Researcher: What surface of the target does this binder cover?

Modeller: It covers a patch made mostly of beta strands, with adjoining loops, on a head-tail adaptor protein from Stappiaceae. The binder is a helical minibinder of 63 residues. None of these designs has been made or tested; their structures and binding effects are all predictions.

Researcher: The target sequence is: MRAGAYRVPVILQRPLETRSASGDITTTYEAAGSVFAALRLKSQSERFADSRSASSKTWEIRLRPFSGLAGGWRILFGTRVLRVLSVCDPTGLRRELLCETEEESP

The starting binder is: SARQTGDQIREHARDAPSAEHRAFFKDLARRFRVGSPAEQREIFNEFLARTQRVIADELAAAQ

Predicted starting complex, target first:
Amino acid sequence: MRAGAYRVPVILQRPLETRSASGDITTTYEAAGSVFAALRLKSQSERFADSRSASSKTWEIRLRPFSGLAGGWRILFGTRVLRVLSVCDPTGLRRELLCETEEESP
Amino acid sequence: SARQTGDQIREHARDAPSAEHRAFFKDLARRFRVGSPAEQREIFNEFLARTQRVIADELAAAQ
Repeated sequence: MRAGAYRVPVILQRPLETRSASGDITTTYEAAGSVFAALRLKSQSERFADSRSASSKTWEIRLRPFSGLAGGWRILFGTRVLRVLSVCDPTGLRRELLCETEEESP
Repeated sequence: SARQTGDQIREHARDAPSAEHRAFFKDLARRFRVGSPAEQREIFNEFLARTQRVIADELAAAQ
């Protein structure tokens, strides 16, 4: 199945929020680490009627448990930046995490 | 934490696809474990940088 397919190294980036003097919140990212993960392209749809997702790619990323990983983090795969939308434990057994991600446009 | 980071580097050494990459990560893990905080920061940056090369080599090997 999918276990044991963690072959792709990725960089996990934690969001850092800072407040400017004007009160605006700016998000930056710091590298939290690198792990081997399994990636599956979930959707590479060219939906011309749906302008928000017309050229977006979504990926499922599976990896060993990693402290703090949650929505709002980024996962770097080569030059691709994947925005983490959600994170769950698909089996409930604390053996892996499943991340739903959307590839950011250049 | 420094311990968690050292564990990550060691795990990369175990999982890396080539002898060259495995040797590189093993050396980094050893140096990280005994390094000063400044050395650990530099080694962490080397760790991230080499991860990109592993990706490139893995893609080349898959053809």

Is there any binding benefit from changing the binder's aspartate 15 to glutamate?

Modeller: Yes, a predicted benefit. The starting design has no reliable placement on the target, whereas this variant settles with Glu15, in helix 1, against target Phe36. The extra methylene probably helps the side chain reach the ring. This variant becomes the running best.

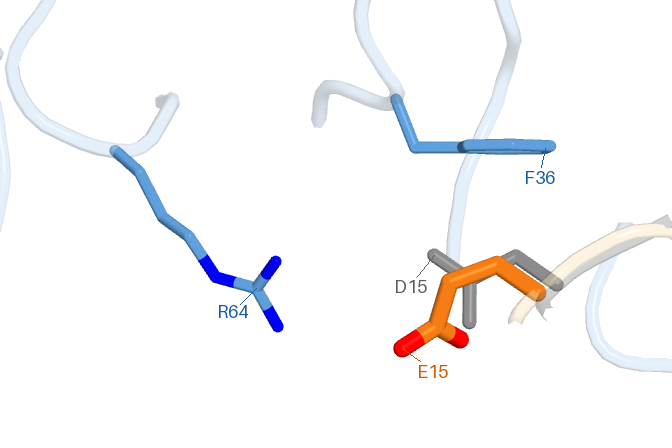
Aspartate 15 to glutamate, with the old side chain gray, the new one orange, and target Phe36 and Arg64 blue. Only one of the repeated predictions is pictured each time, with dashes for its possible hydrogen bonds; the discussion ignores those that don't recur across predictions.

Researcher: Does histidine 12 to serine push affinity up or down?

Modeller: Down, in the prediction. His12, in helix 1, hydrogen-bonds to target Ser34 and lies against Ser34, Val35 and Phe36. With serine, the binding position becomes uncertain. Serine can form hydrogen bonds too, but is probably too short to replace a ring spanning that strand.

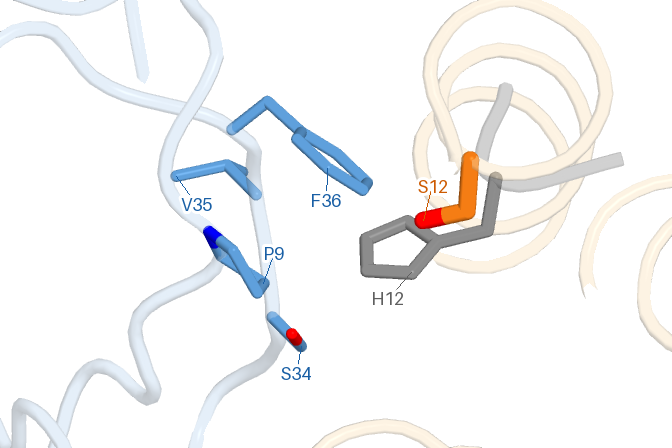
Histidine 12 to serine, with target Pro9, Ser34, Val35 and Phe36.

Researcher: Would leucine 48 to phenylalanine count as an affinity-maturing substitution?

Modeller: No, it erodes predicted affinity. Leu48, in helix 3, rests on target Ile11, and the variant has no dependable docked arrangement. Both side chains are hydrophobic, so the trouble may be the size and rigid shape of the ring.

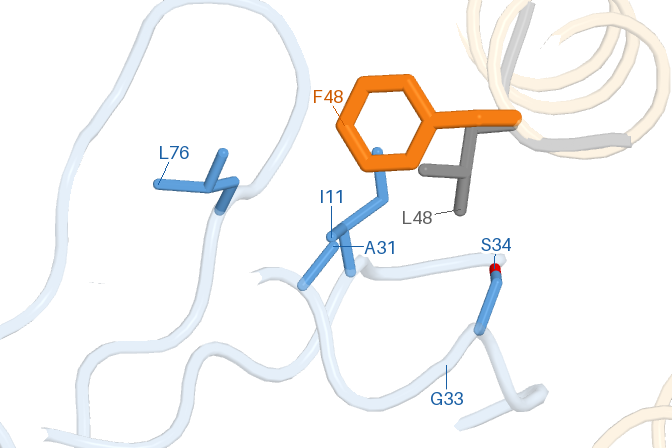
Leucine 48 to phenylalanine, overlaid on the earlier pose, with target Ile11, Ala31, Gly33, Ser34 and Leu76.

Researcher: True or false: compared with the running best, alanine 16 to valine changes binding very little.

Modeller: False; modelled binding deteriorates sharply. Ala16 sits in the loop after helix 1 and only grazes target Phe36. The valine variant cannot be placed reliably. So faint a contact hardly explains the loss, but the loop may be unable to accommodate a branched side chain.

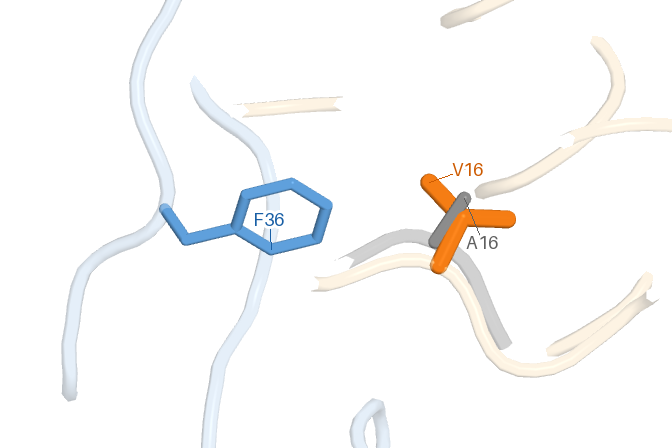
Alanine 16 to valine, overlaid on the earlier pose, beside target Phe36.

Researcher: Does the glutamine 4 to glutamate variant lose or gain affinity?

Modeller: It is predicted to lose affinity. Gln4, early in helix 1, leans on Phe66 in a target loop, and with glutamate no clear binding mode emerges. The two side chains are nearly the same shape, which points to the new negative charge as the likely cost.

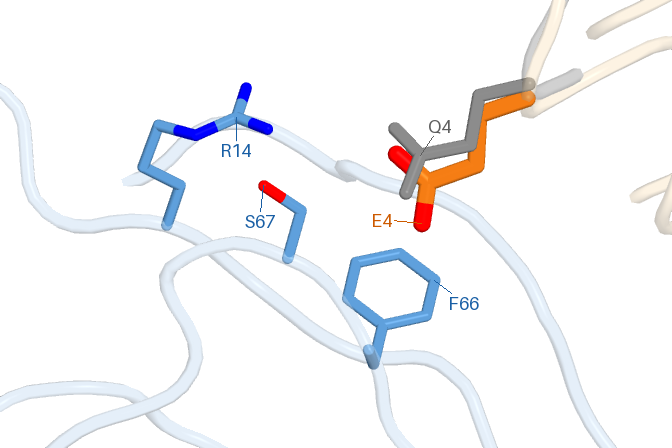
Glutamine 4 to glutamate, overlaid on the earlier pose, with target Arg14, Phe66 and Ser67.

Researcher: Any benefit from phenylalanine 24 to histidine?

Modeller: Yes, binding is expected to improve. Neither residue at this helix 2 position keeps a consistent contact with the target. Elsewhere, binder Glu11 gains packing against target Phe36, while binder Gln4 and Gln8 leave target Phe66 and binder Val54 leaves target Pro9. The helices may sit a little differently, though the contacts do not explain the gain. His24 joins Glu15 in the running best.

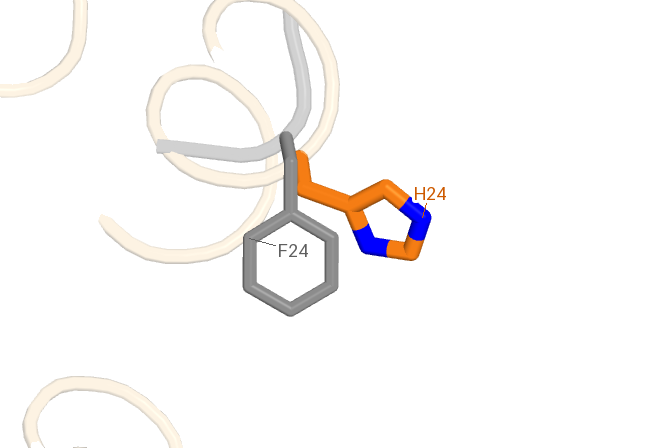
Phenylalanine 24 to histidine, with no target residue near enough to draw.

Researcher: Which way does glutamate 11 to aspartate move affinity?

Modeller: Neither way, it seems from the prediction. Glu11, in helix 1, lies against target Phe36, while the shorter aspartate keeps the charge but only brushes the ring. That packing apparently contributes little. The running best keeps glutamate.

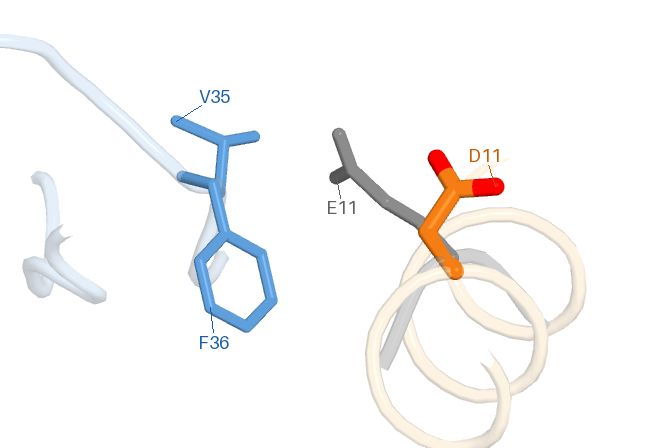
Glutamate 11 to aspartate, with target Val35 and Phe36.

Researcher: Would alanine 16 to glycine mature affinity?

Modeller: No, computed affinity falls. Glycine skims target Phe36 just as alanine does, so the contacts offer no explanation. Removing the methyl group gives the backbone more freedom, which may make the binder's loop harder to hold in shape.

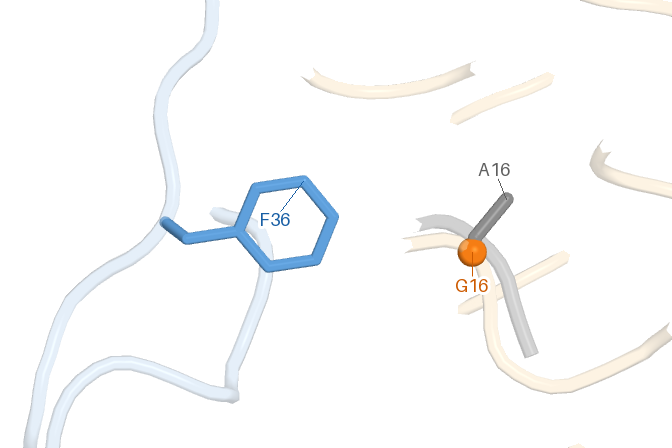
Alanine 16 to glycine, beside target Phe36.

Researcher: True or false: glutamine 8 to glutamate makes little difference to binding.

Modeller: False; predicted binding is far worse. Gln8, in helix 1, sits over target Gly33 and hydrogen-bonds to the backbone of Ser34. The variant finds no convincing position on the target. A carboxylate so close to the strand would probably have to shed water and face backbone carbonyl oxygens, both costly for a negative charge.

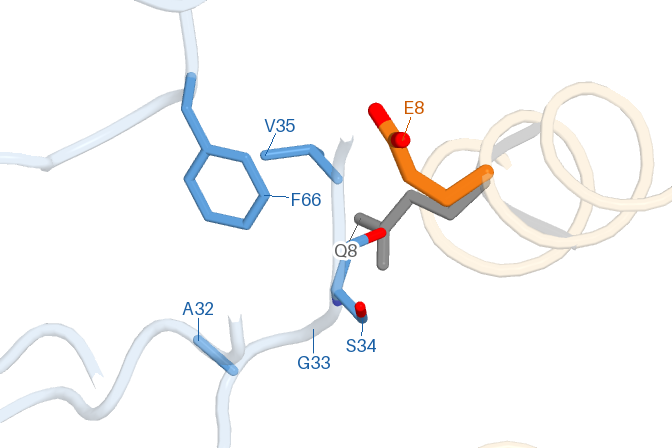
Glutamine 8 to glutamate, overlaid on the earlier pose, with target Ala32 through Val35 and Phe66.

Researcher: Relative to the running best, does alanine 16 to methionine gain or lose affinity?

Modeller: It loses a great deal, as modelled. Alanine's light touch on target Phe36 gives way to an uncertain placement of the whole binder. Methionine is flexible and unbranched, so branching cannot be the whole problem here. Taken with valine and glycine, this suggests the loop needs a small residue that still restrains its backbone.

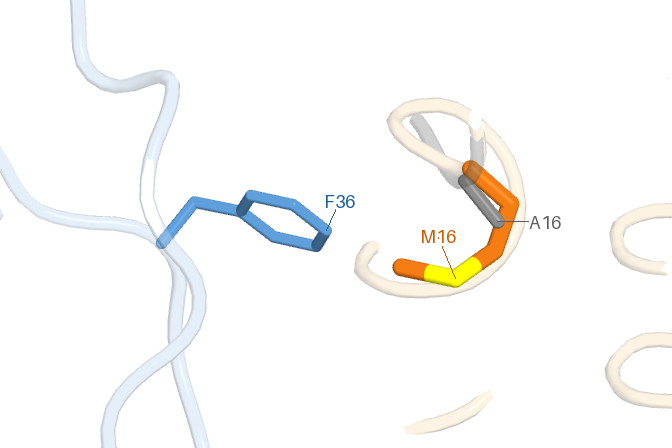
Alanine 16 to methionine, overlaid on the earlier pose, beside target Phe36.

Researcher: Does binding benefit from phenylalanine 47 to tryptophan?

Modeller: Not at all. It is a large predicted liability. Phe47, in helix 3, presses on target Ser34, and the tryptophan variant lacks a trustworthy bound structure. The larger double ring may not fit where binder Gln8 and His12 also converge on that serine.

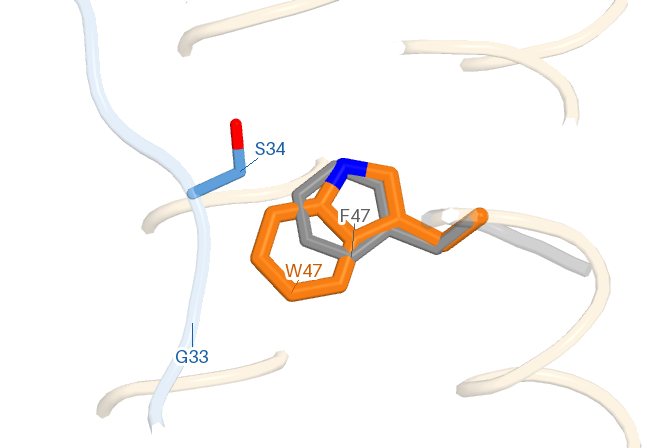
Phenylalanine 47 to tryptophan, overlaid on the earlier pose, with target Gly33 and Ser34.

Researcher: Does threonine 51 to asparagine send affinity up or down?

Modeller: Far down, by prediction. Thr51, in helix 3, makes only glancing contact with target Pro9 and Ser34, yet with asparagine the docking becomes unreliable. Those contacts alone do not account for the drop. Perhaps swapping threonine's methyl and hydroxyl for a more polar amide suits this spot poorly.

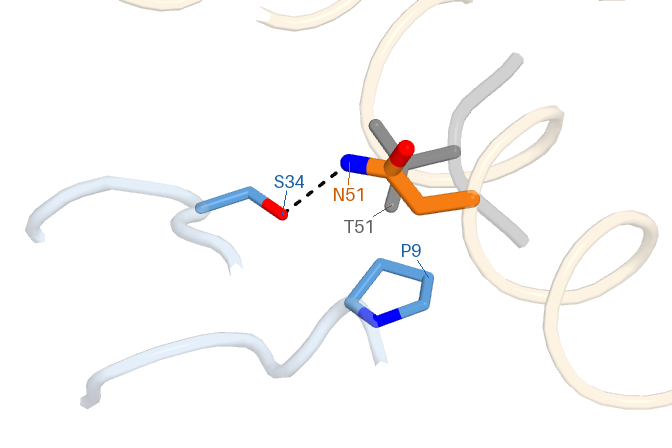
Threonine 51 to asparagine, with target Pro9 and Ser34.

Researcher: Is phenylalanine 44 to isoleucine an affinity-maturing change?

Modeller: No, it severely erodes expected affinity. Phe44, in helix 3, covers target Ala31 and Gly33, whose minimal side chains leave a flat stretch of strand. The isoleucine variant has no settled position. A broad ring can lie across such a surface, while a shorter, branched side chain probably cannot.

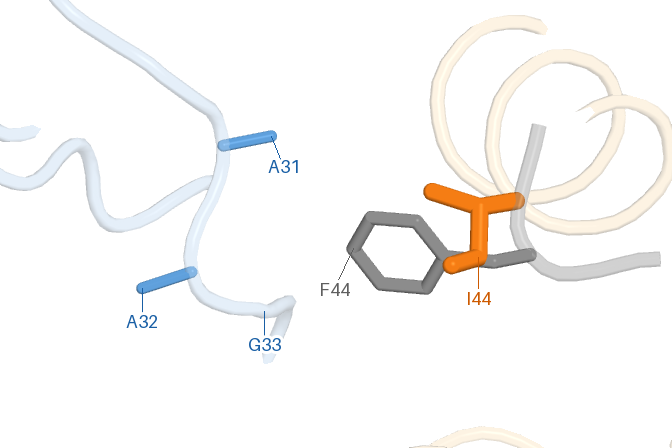
Phenylalanine 44 to isoleucine, with target Ala31, Ala32 and Gly33.

Researcher: True or false: glutamine 52 to asparagine leaves binding much as it is.

Modeller: False; computed binding deteriorates greatly. Gln52, in helix 3, lies alongside target Ile11, and with asparagine the complex is poorly defined. The amide remains but a methylene is gone, so glutamine's length is probably what lets it meet this hydrophobic residue. Asparagine is also less favorable in helices.

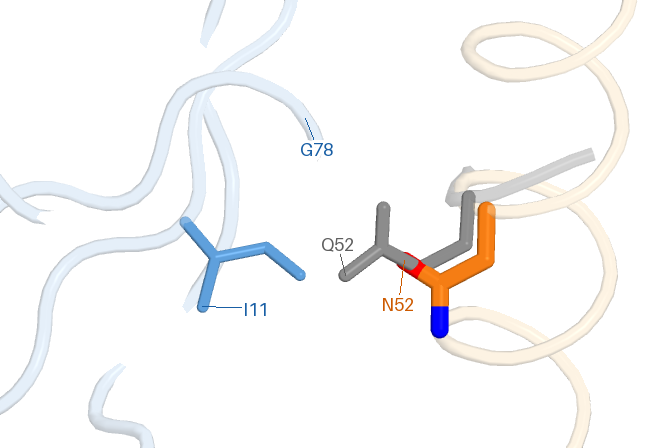
Glutamine 52 to asparagine, overlaid on the earlier pose, with target Ile11 and Gly78.

Researcher: Does the glutamine 8 to threonine variant lose affinity or gain it?

Modeller: Neither gain nor loss is predicted. Thr8 gives up glutamine's contact with target Gly33 and its hydrogen bond to the Ser34 backbone, and meets target Phe66 instead. Binder Gln4 also picks up Phe66 and a hydrogen bond to the backbone of target Ser67, while binder Leu48 reaches target Gly33. These gains may offset the losses. The Ser34 bond thus looks replaceable, which supports charge as the problem with glutamate. The running best keeps Gln8.

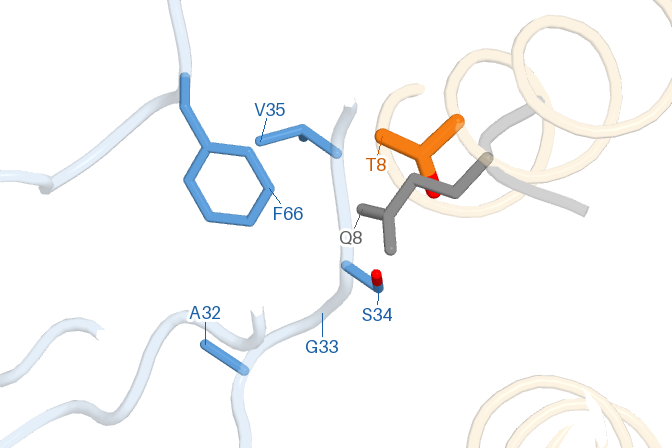
Glutamine 8 to threonine, with target Ala32 through Val35 and Phe66.

Researcher: Any binding benefit from glutamate 58 to methionine?

Modeller: Yes, a large predicted benefit. Glu58, late in helix 3, has no lasting contact with the target, whereas Met58 nestles against target Val8 and Pro9. Binder Leu59 also gains a contact with target Phe77. A flexible, nonpolar side chain probably suits this hydrophobic patch better than a carboxylate, letting the end of the helix join the interface. The substitution is carried forward.

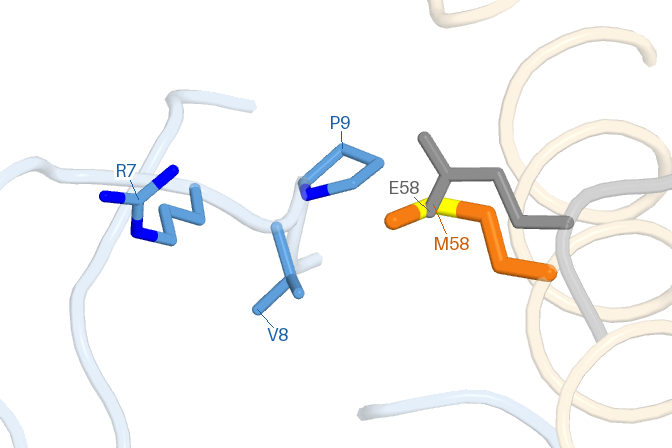
Glutamate 58 to methionine, with target Arg7, Val8 and Pro9.

Researcher: Which design is best overall?

Modeller: The one combining aspartate 15 to glutamate, phenylalanine 24 to histidine and glutamate 58 to methionine. It is predicted to bind far better than the start, and its interface is modelled with confidence.

Its sequence is: SARQTGDQIREHAREAPSAEHRAHFKDLARRFRVGSPAEQREIFNEFLARTQRVIADMLAAAQ

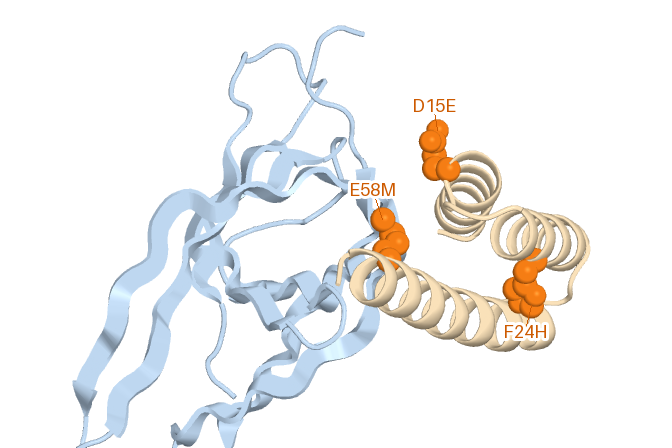
The whole final complex, with the target pale blue, the binder pale orange and the side chains that differ from the start as orange spheres.

Researcher: What does this target want from a binder?

Modeller: The predictions favor two helices sharing the work. Helix 1 follows the target strand from Ser34 to Phe36. Binder Gln8 and Glu11 hydrogen-bond to its backbone, His12 bonds to Ser34 and lies along it, and Glu15 reaches Phe36. Histidine's ring at 12 and glutamate's length at 15 are preferred, while position 8 tolerates neutral threonine and position 11 tolerates aspartate.

Helix 3 supplies mostly nonpolar packing. It puts phenyl rings at 44 and 47 over target Ala31, Gly33 and Ser34, and gathers Leu48, Thr51 and the long Gln52 around target Ile11. Farther along, hydrophobic Ile55, Met58 and Leu59 cover target Val8, Pro9, Phe77 and Gly78, though only position 58 of those three is varied here. Histidine at binder position 24 and alanine at 16 are also favored, probably for indirect reasons.

On the binder, the predictions argue against negative charge at 4, 8 or 58, bulkier rings at 47 or 48, serine at 12, isoleucine at 44, asparagine at 51 or 52, and either enlarging or removing the methyl group at 16.